# Fitting an antibody to a DUF4160 domain

How can an antibody hold a surface where greasy side chains lie next to charged ones? It must cover the hydrocarbon while finding partners for the polar groups it takes out of water. That was the problem posed by this DUF4160 domain-containing protein from Granulicella, whose site combined strands with a helical face bearing glutamates.

The target sequence was: MPTILRFRGFNIMVFTDDHEPAHIHARGRGVQAVFLLNCAGGPVLLQRSEGTTVAEEAALARFITENRAILCEAWEELHGHTRSA

The starting antibody Fv was: VH: QVQLVQSGAEVKKPGSSVKVSCKASGGSSKPLAVSWVRQAPGQGLEWMGGIVLFNGKTNYAQKFQGRVTITADESTSTAYMELSSLRSEDTAVYYCARLFGQYDDDDDDDDDDEAIWGQGTTVTVSS VL: QSALTQPASVSASPGQSITISCTGTSSDDRVLLNVSWYQQHPGKAPKLLIFDVDERASGVSHRFSGSKSGNTASLTISGLQAEDEADYYCSSIFGLIRHVFGTGTKVTVL

Folding the sequences together gives this model.
Amino acid sequence: MPTILRFRGFNIMVFTDDHEPAHIHARGRGVQAVFLLNCAGGPVLLQRSEGTTVAEEAALARFITENRAILCEAWEELHGHTRSA
Amino acid sequence: QVQLVQSGAEVKKPGSSVKVSCKASGGSSKPLAVSWVRQAPGQGLEWMGGIVLFNGKTNYAQKFQGRVTITADESTSTAYMELSSLRSEDTAVYYCARLFGQYDDDDDDDDDDEAIWGQGTTVTVSS
Amino acid sequence: QSALTQPASVSASPGQSITISCTGTSSDDRVLLNVSWYQQHPGKAPKLLIFDVDERASGVSHRFSGSKSGNTASLTISGLQAEDEADYYCSSIFGLIRHVFGTGTKVTVL
Repeated sequence: MPTILRFRGFNIMVFTDDHEPAHIHARGRGVQAVFLLNCAGGPVLLQRSEGTTVAEEAALARFITENRAILCEAWEELHGHTRSA
Repeated sequence: QVQLVQSGAEVKKPGSSVKVSCKASGGSSKPLAVSWVRQAPGQGLEWMGGIVLFNGKTNYAQKFQGRVTITADESTSTAYMELSSLRSEDTAVYYCARLFGQYDDDDDDDDDDEAIWGQGTTVTVSS
Repeated sequence: QSALTQPASVSASPGQSITISCTGTSSDDRVLLNVSWYQQHPGKAPKLLIFDVDERASGVSHRFSGSKSGNTASLTISGLQAEDEADYYCSSIFGLIRHVFGTGTKVTVL
């Protein structure tokens, strides 16, 4: 599964065999969290987590929000429909 | 480990097209995506575009939009770059590469976090 | 068209340290998120030196180090040696496919 960004020991990943809606997996330090991207607009939302602290989840959500454009492009490159050139 | 092997040098006339191949071989993992990068004599590296091998998704640099077509054959692990309407300024070495970030992290290849470049293909456009 | 600007050349004597800058434009929010550095000797394909801003690729000398501050990434070569004479490029990724290279820096060892 490709890692798109790295942040504070987390790999921020888009899975190749995943489905809509657009989301990312943050994995690291033996813990993980899943965030909904909302690429068309709206907030980045924690969808579920395993072992992450509230502080980690807040930092991850902020980082993902700040870098949403890159993560959404990677999602479209793996799962999206072909765009006109 | 994984190697990218490109097709041989080409000499072309202005107005024609060139198609360069890039085959991934060796190693236990294949590139997730491949980029095409060119370098004119004495000039810097210029990213032209890339492709995700398994789904054929492409992205092109704006400068080459409309002239470059990148395709892949997943069954042979081969990417292709075709550049049309060639001009003398298209004379360059053309590289395929798995640049940093274009690999699958869940593979067990010991060197899979490295960028891998093909040997380059010289394309000469002259009248 | 490059969003990443580097000095055209840098020179120093053997044993000295040099720093190569890579600066993004303020009008491009894709700048410098995960910078890589490549070394290229004449007639050869580029070689990855640094990824993720400051991580050395396998087999790369500890004389090479990377850093970032604000909108500028830097490659530092300490203990400069004759074989370090080459061209150096920074690179940044956007998504999985789209990349940009910096304008390139020729390093001359005096």

Every structure and binding effect here was computed, and none was measured. Residues were numbered sequentially along each chain, with the antibody's labelled heavy or light. Each mutant was built from, and compared with, the best design so far, called the reference.

## Heavy Y to W at position 103, light L to N at 96 and I to P at 97

This mutant was a far poorer predicted binder, with no reliable placement on the target. In the third light loop, L96 had rested against target L78, and the backbones of light L96 and I97 had hydrogen-bonded to target E77. Proline cannot donate such a bond, though any of the mutations could have been responsible.

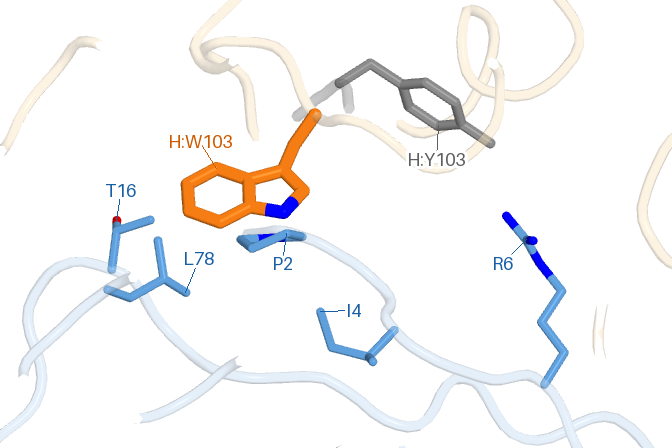
Heavy Y to W at position 103, overlaid on the earlier pose near target P2, R6 and L78, with the old side chain gray, the new orange and the target blue. Here and below, any dashes link polar atoms that lie close in one sampled model; some don't hold up in repeat predictions, and the text doesn't count them.

## Heavy Y to F at position 103

Predicted binding was essentially unchanged, and the reference stayed. The tyrosine had only grazed target P2 and R6, and phenylalanine still grazed P2, suggesting that the hydroxyl contributed little.

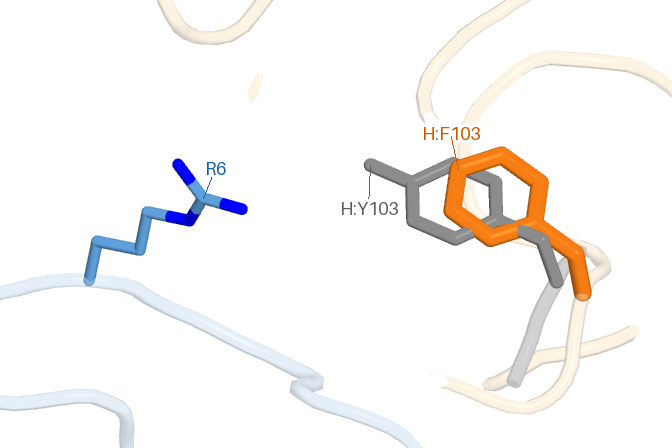
Heavy Y to F at position 103, beside target R6.

## Heavy N to M at position 55

Methionine made a much poorer predicted binder that could not be placed with confidence. The asparagine, in the second heavy loop, had hydrogen-bonded to the backbone of target E77 and L78. Methionine has no side-chain donor, which probably left those groups unpartnered.

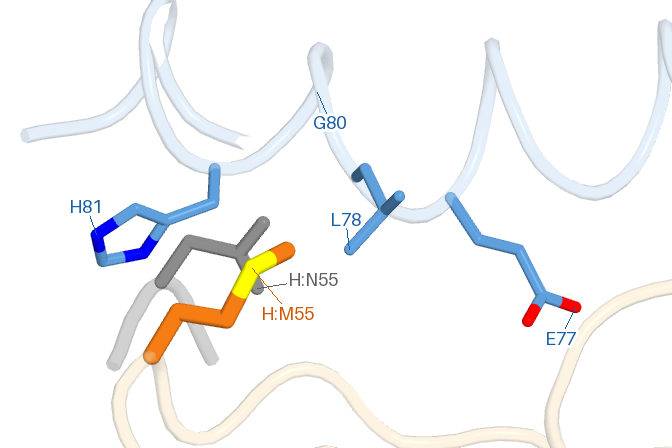
Heavy N to M at position 55, with target E77, L78 and H81.

## Heavy L to R at position 32, light L to W at 33 and R to F at 98

The result was a far poorer predicted binder without a dependable pose. Heavy L32 had covered target P2, light L33 had covered target I70, and light R98 had formed a salt bridge with target E73. Added charge, added bulk and the missing bridge were all plausible causes.

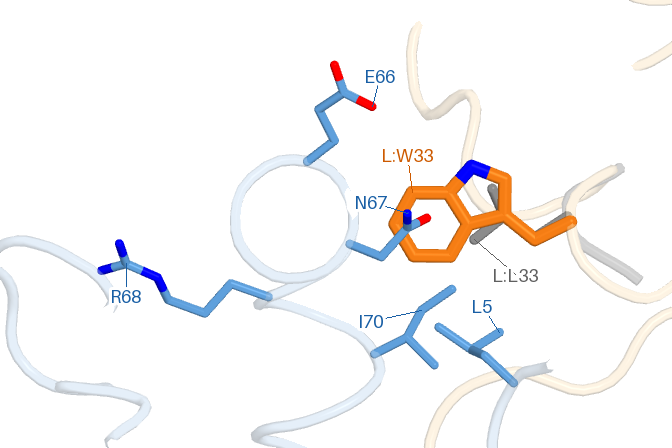
Light L to W at position 33, overlaid on the earlier pose near target L5, E66 and I70.

## Heavy D to S at position 104 and D to E at 105, light I to N at 93

These mutations left predicted binding about level and were not kept. The heavy aspartates' hydrogen bonds to target M1 and T3 gave way to glancing contact with M1, while light 93 stayed clear of the target. Light F94 left the target helix, and heavy L32 reached target T16. Those aspartate bonds were apparently dispensable.

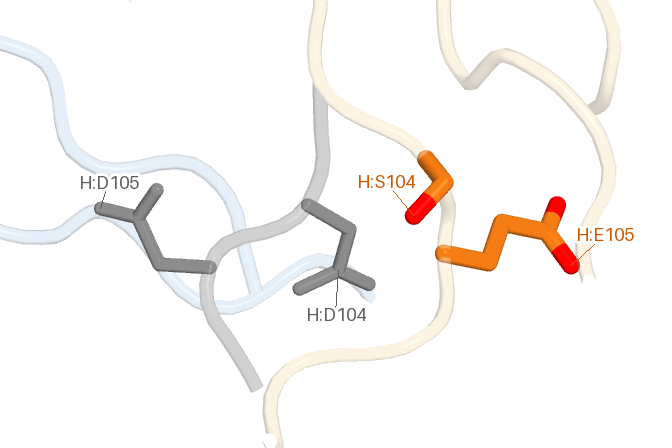
Heavy D to S at position 104 and D to E at 105, with the old binder overlaid on the new pose.

## Heavy V to D at position 52 and Y to I at 103, light R to N at 98

Together these gave a much poorer predicted binder with no trustworthy pose. Heavy V52 had skimmed target E77 and L78, so aspartate may have brought like charges together. But the mutant also gave up the heavy 103 ring and light R98's bridge to target E73.

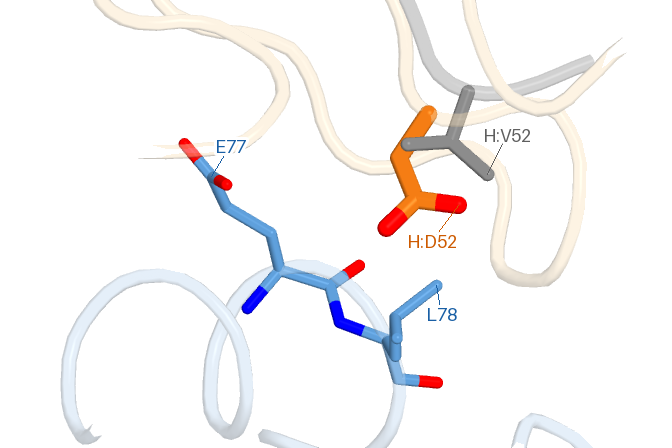
Heavy V to D at position 52, overlaid on the earlier pose beside target E77 and L78.

## Light G to S at position 95

Serine produced a far better predicted binder, which became the reference. Glycine had only brushed the target, whereas serine nestled against target E73 and hydrogen-bonded to E77. A small hydroxyl evidently suited this acidic spot. Light R30 also gained a salt bridge to target E73 and contact with A69 and I70, although light D52 lost its bridge to target R6.

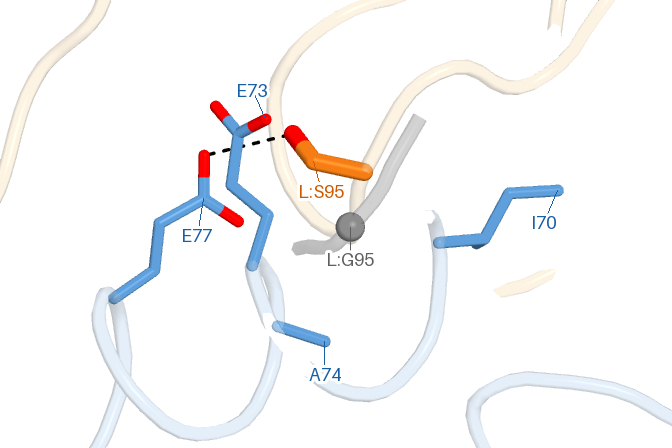
Light G to S at position 95, among target I70, E73, A74 and E77.

## Heavy Q to G at position 102

This mutant was a far poorer predicted binder, and its pose was uncertain. The glutamine, in the long third heavy loop, had made no lasting target contact, so contacts did not explain the result.

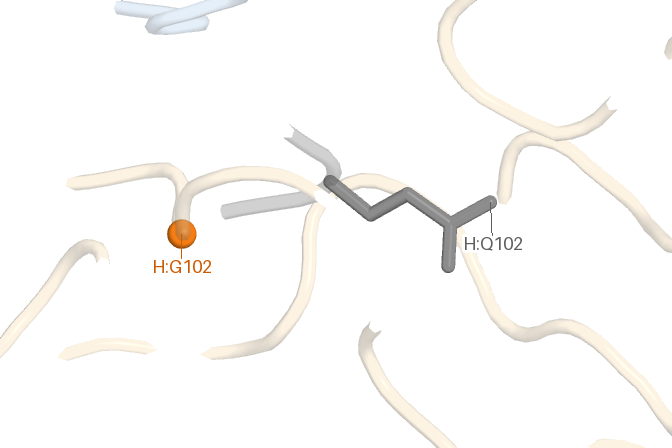
Heavy Q to G at position 102, overlaid on the earlier pose.

## Heavy N to Y at position 59

With tyrosine, the antibody was a much poorer predicted binder and found no convincing pose. Asparagine had sat just within reach of target E73 and E77, where a large ring may have caused crowding.

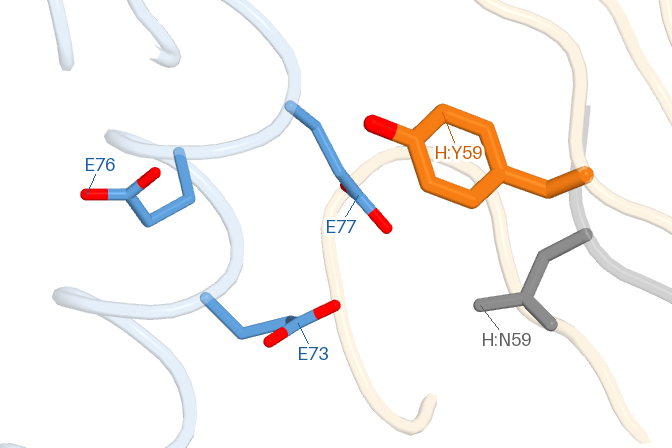
Heavy N to Y at position 59, near target E73, E76 and E77.

## Light I to R at position 97

A far poorer predicted binder emerged, without a reliable pose. Isoleucine had lain against target E77 and bonded to it through the backbone. Arginine offered an opposite charge, but its long, polar side chain perhaps disturbed that close fit.

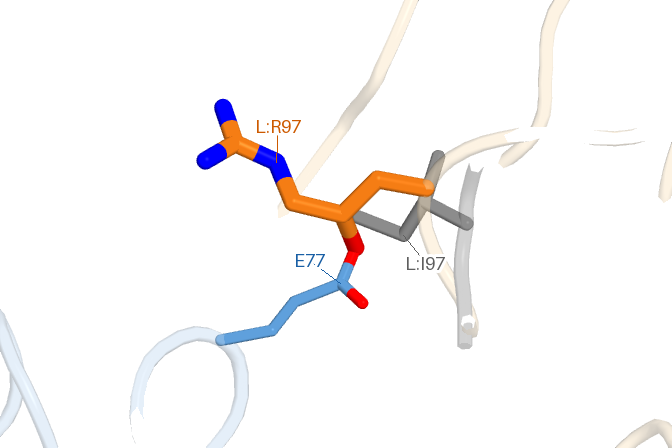
Light I to R at position 97, beside target E77.

## Light N to S at position 34

Shortening this side chain made a poorer predicted binder. Asparagine, in the first light loop, had pressed against target L5. Serine scarcely reached it, so lost packing was the likely cost.

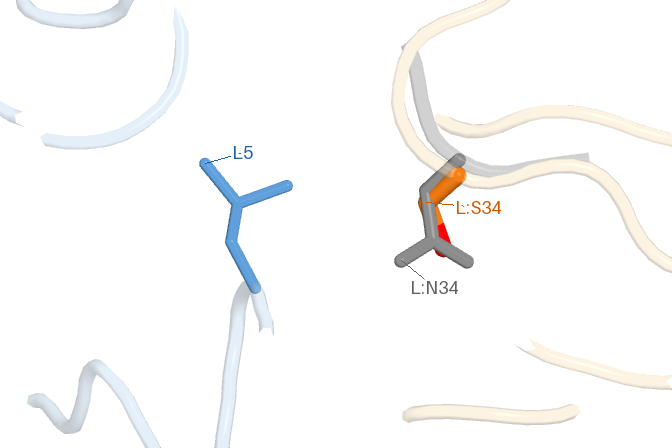
Light N to S at position 34, near target L5, with the old binder overlaid on the new pose.

## Heavy D to L at position 104, light L to D at 33 and I to F at 97

This combination was a far poorer predicted binder and could not be confidently positioned. It replaced residues that had touched target M1, I70 and E77, respectively, and their effects could not be separated.

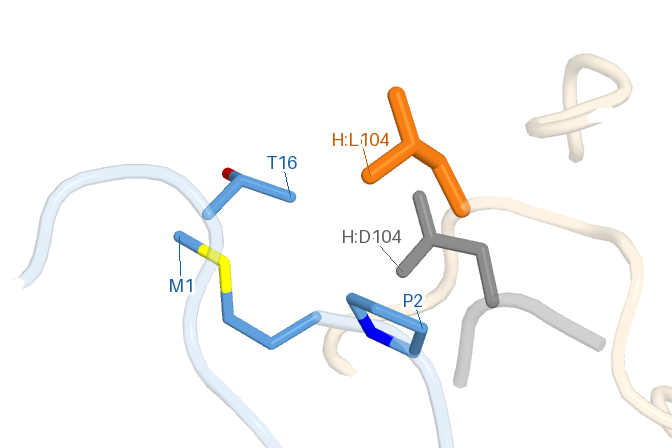
Heavy D to L at position 104, with target M1, P2 and T16.

## Light I to V at position 93

Trimming one carbon yielded a poorer predicted binder. Isoleucine had grazed target L5 and I70, but valine reached only I70. Light R30's bridge to target E73 vanished while light D52's to target R6 returned, suggesting that this peripheral residue influenced how the loops sat.

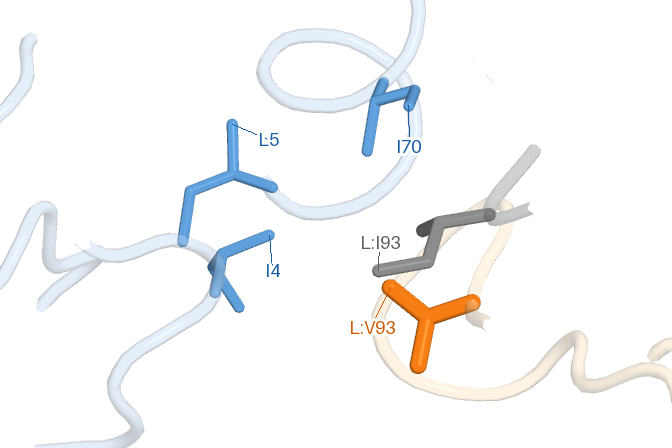
Light I to V at position 93, near target I4, L5 and I70.

## Heavy N to D at position 55 and D to N at 105, light L to I at 96

The mutant was a much poorer predicted binder. Heavy 105 and light 96 kept their contacts, but heavy 55 lost its hydrogen bonds to the target backbone, and heavy K57 left target E77. Aspartate, like methionine, lacks a side-chain donor, making position 55 the likeliest, though unproven, cause.

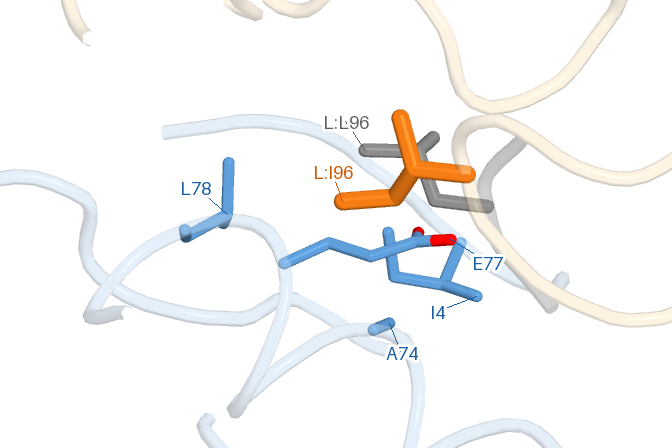
Light L to I at position 96, among target I4, A74, E77 and L78.

## Heavy D to S at position 104, light L to E at 33 and I to L at 97

These mutations gave a better predicted binder, and all entered the reference. The pose shifted. Heavy S104 bonded backbone to backbone with target M1 and also hydrogen-bonded to T3. Light L97 preserved the hold on target E77, while light E33 only skimmed the helix.

Heavy F100 now covered target I4 and I70, and heavy Q102 paired its backbone with that of target T3. These gains may have outweighed losses at heavy L32, K57 and D105, but no single mutation could be credited.

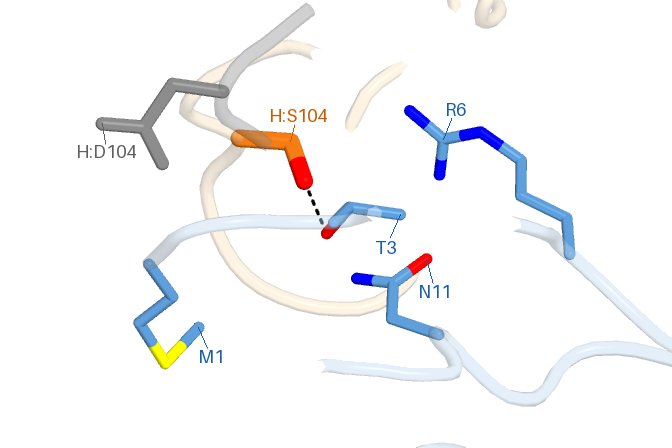
Heavy D to S at position 104, near target M1, T3 and N11, with the old binder overlaid on the new pose.

## Heavy Q to G at position 102, revisited

This time glycine made a better predicted binder and was carried forward. The backbone bond to target T3 survived, heavy L32 regained target L78, and heavy S104 hydrogen-bonded to target N11. Glycine's flexibility perhaps helped only once the loop was anchored against the strand.

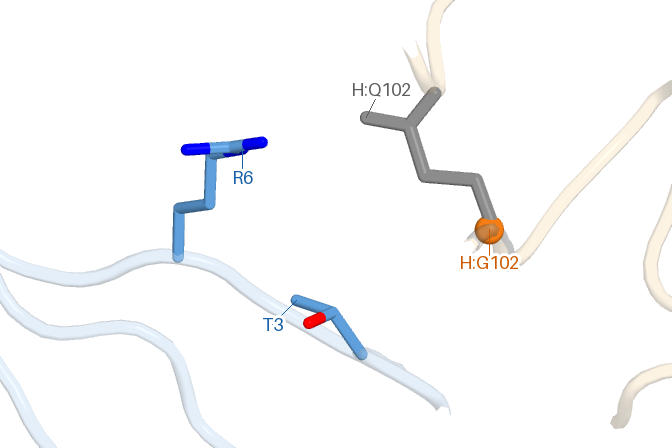
Heavy Q to G at position 102, with target T3 and R6.

## Light L to P at position 97

Proline made a far poorer predicted binder. The pose changed, and this position lost both its packing and its backbone bond with target E77, consistent with proline's lack of an amide hydrogen.

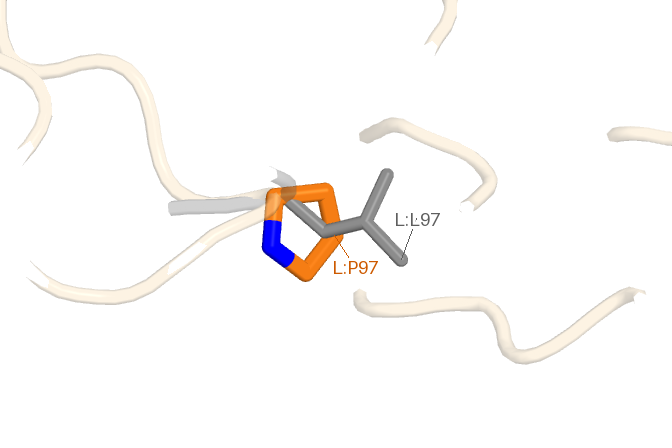
Light L to P at position 97, with the old binder overlaid on the new pose.

## Heavy V to Y at position 52, light N to S at 34 and S to G at 95

This mutant was a much poorer predicted binder, lacking a credible pose. It removed light S95's bond to target E77, repeated the shortening of light N34, and added bulk near target L78. Each may have contributed.

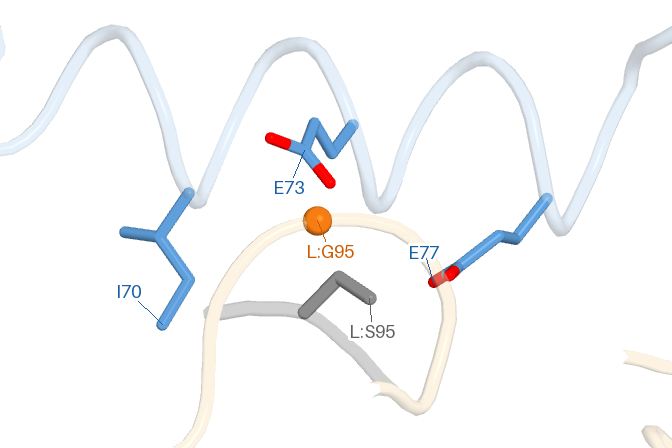
Light S to G at position 95, overlaid on the earlier pose near target I70, E73 and E77.

## What this target asked of a binder

The best design overall carried heavy G102 and S104 with light E33, S95 and L97. It was a far better predicted binder than the start, with a confidently modelled interface.

Its sequence was: VH: QVQLVQSGAEVKKPGSSVKVSCKASGGSSKPLAVSWVRQAPGQGLEWMGGIVLFNGKTNYAQKFQGRVTITADESTSTAYMELSSLRSEDTAVYYCARLFGGYSDDDDDDDDDEAIWGQGTTVTVSS VL: QSALTQPASVSASPGQSITISCTGTSSDDRVLENVSWYQQHPGKAPKLLIFDVDERASGVSHRFSGSKSGNTASLTISGLQAEDEADYYCSSIFSLLRHVFGTGTKVTVL

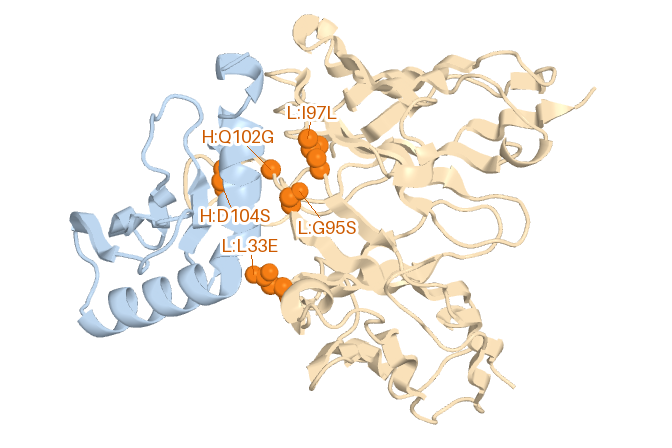
The final complex, with the target pale blue, the binder pale orange and side chains that differ from the start as orange spheres.

On the helical face, the predictions favored surrounding target E77 with hydrogen-bond donors: a small hydroxyl at light 95 and the backbones of light 96 and 97, with leucine or isoleucine at 97. Arginines at light 30 and 98 paired with target E73, and an amide at heavy 55 met the target backbone.

Hydrophobic side chains at heavy 32, 54 and 100 and light 96 covered the greasy patch around target I4, I70 and L78. Along the strand, the predictions favored backbone pairing through small residues at heavy 102 and 104, with glycine helping only in the shifted pose, while heavy D113 paired with target R6.

They argued against removing the donor at heavy 55, placing a large ring at heavy 59, shortening light 34 or 93, and putting proline or arginine at light 97.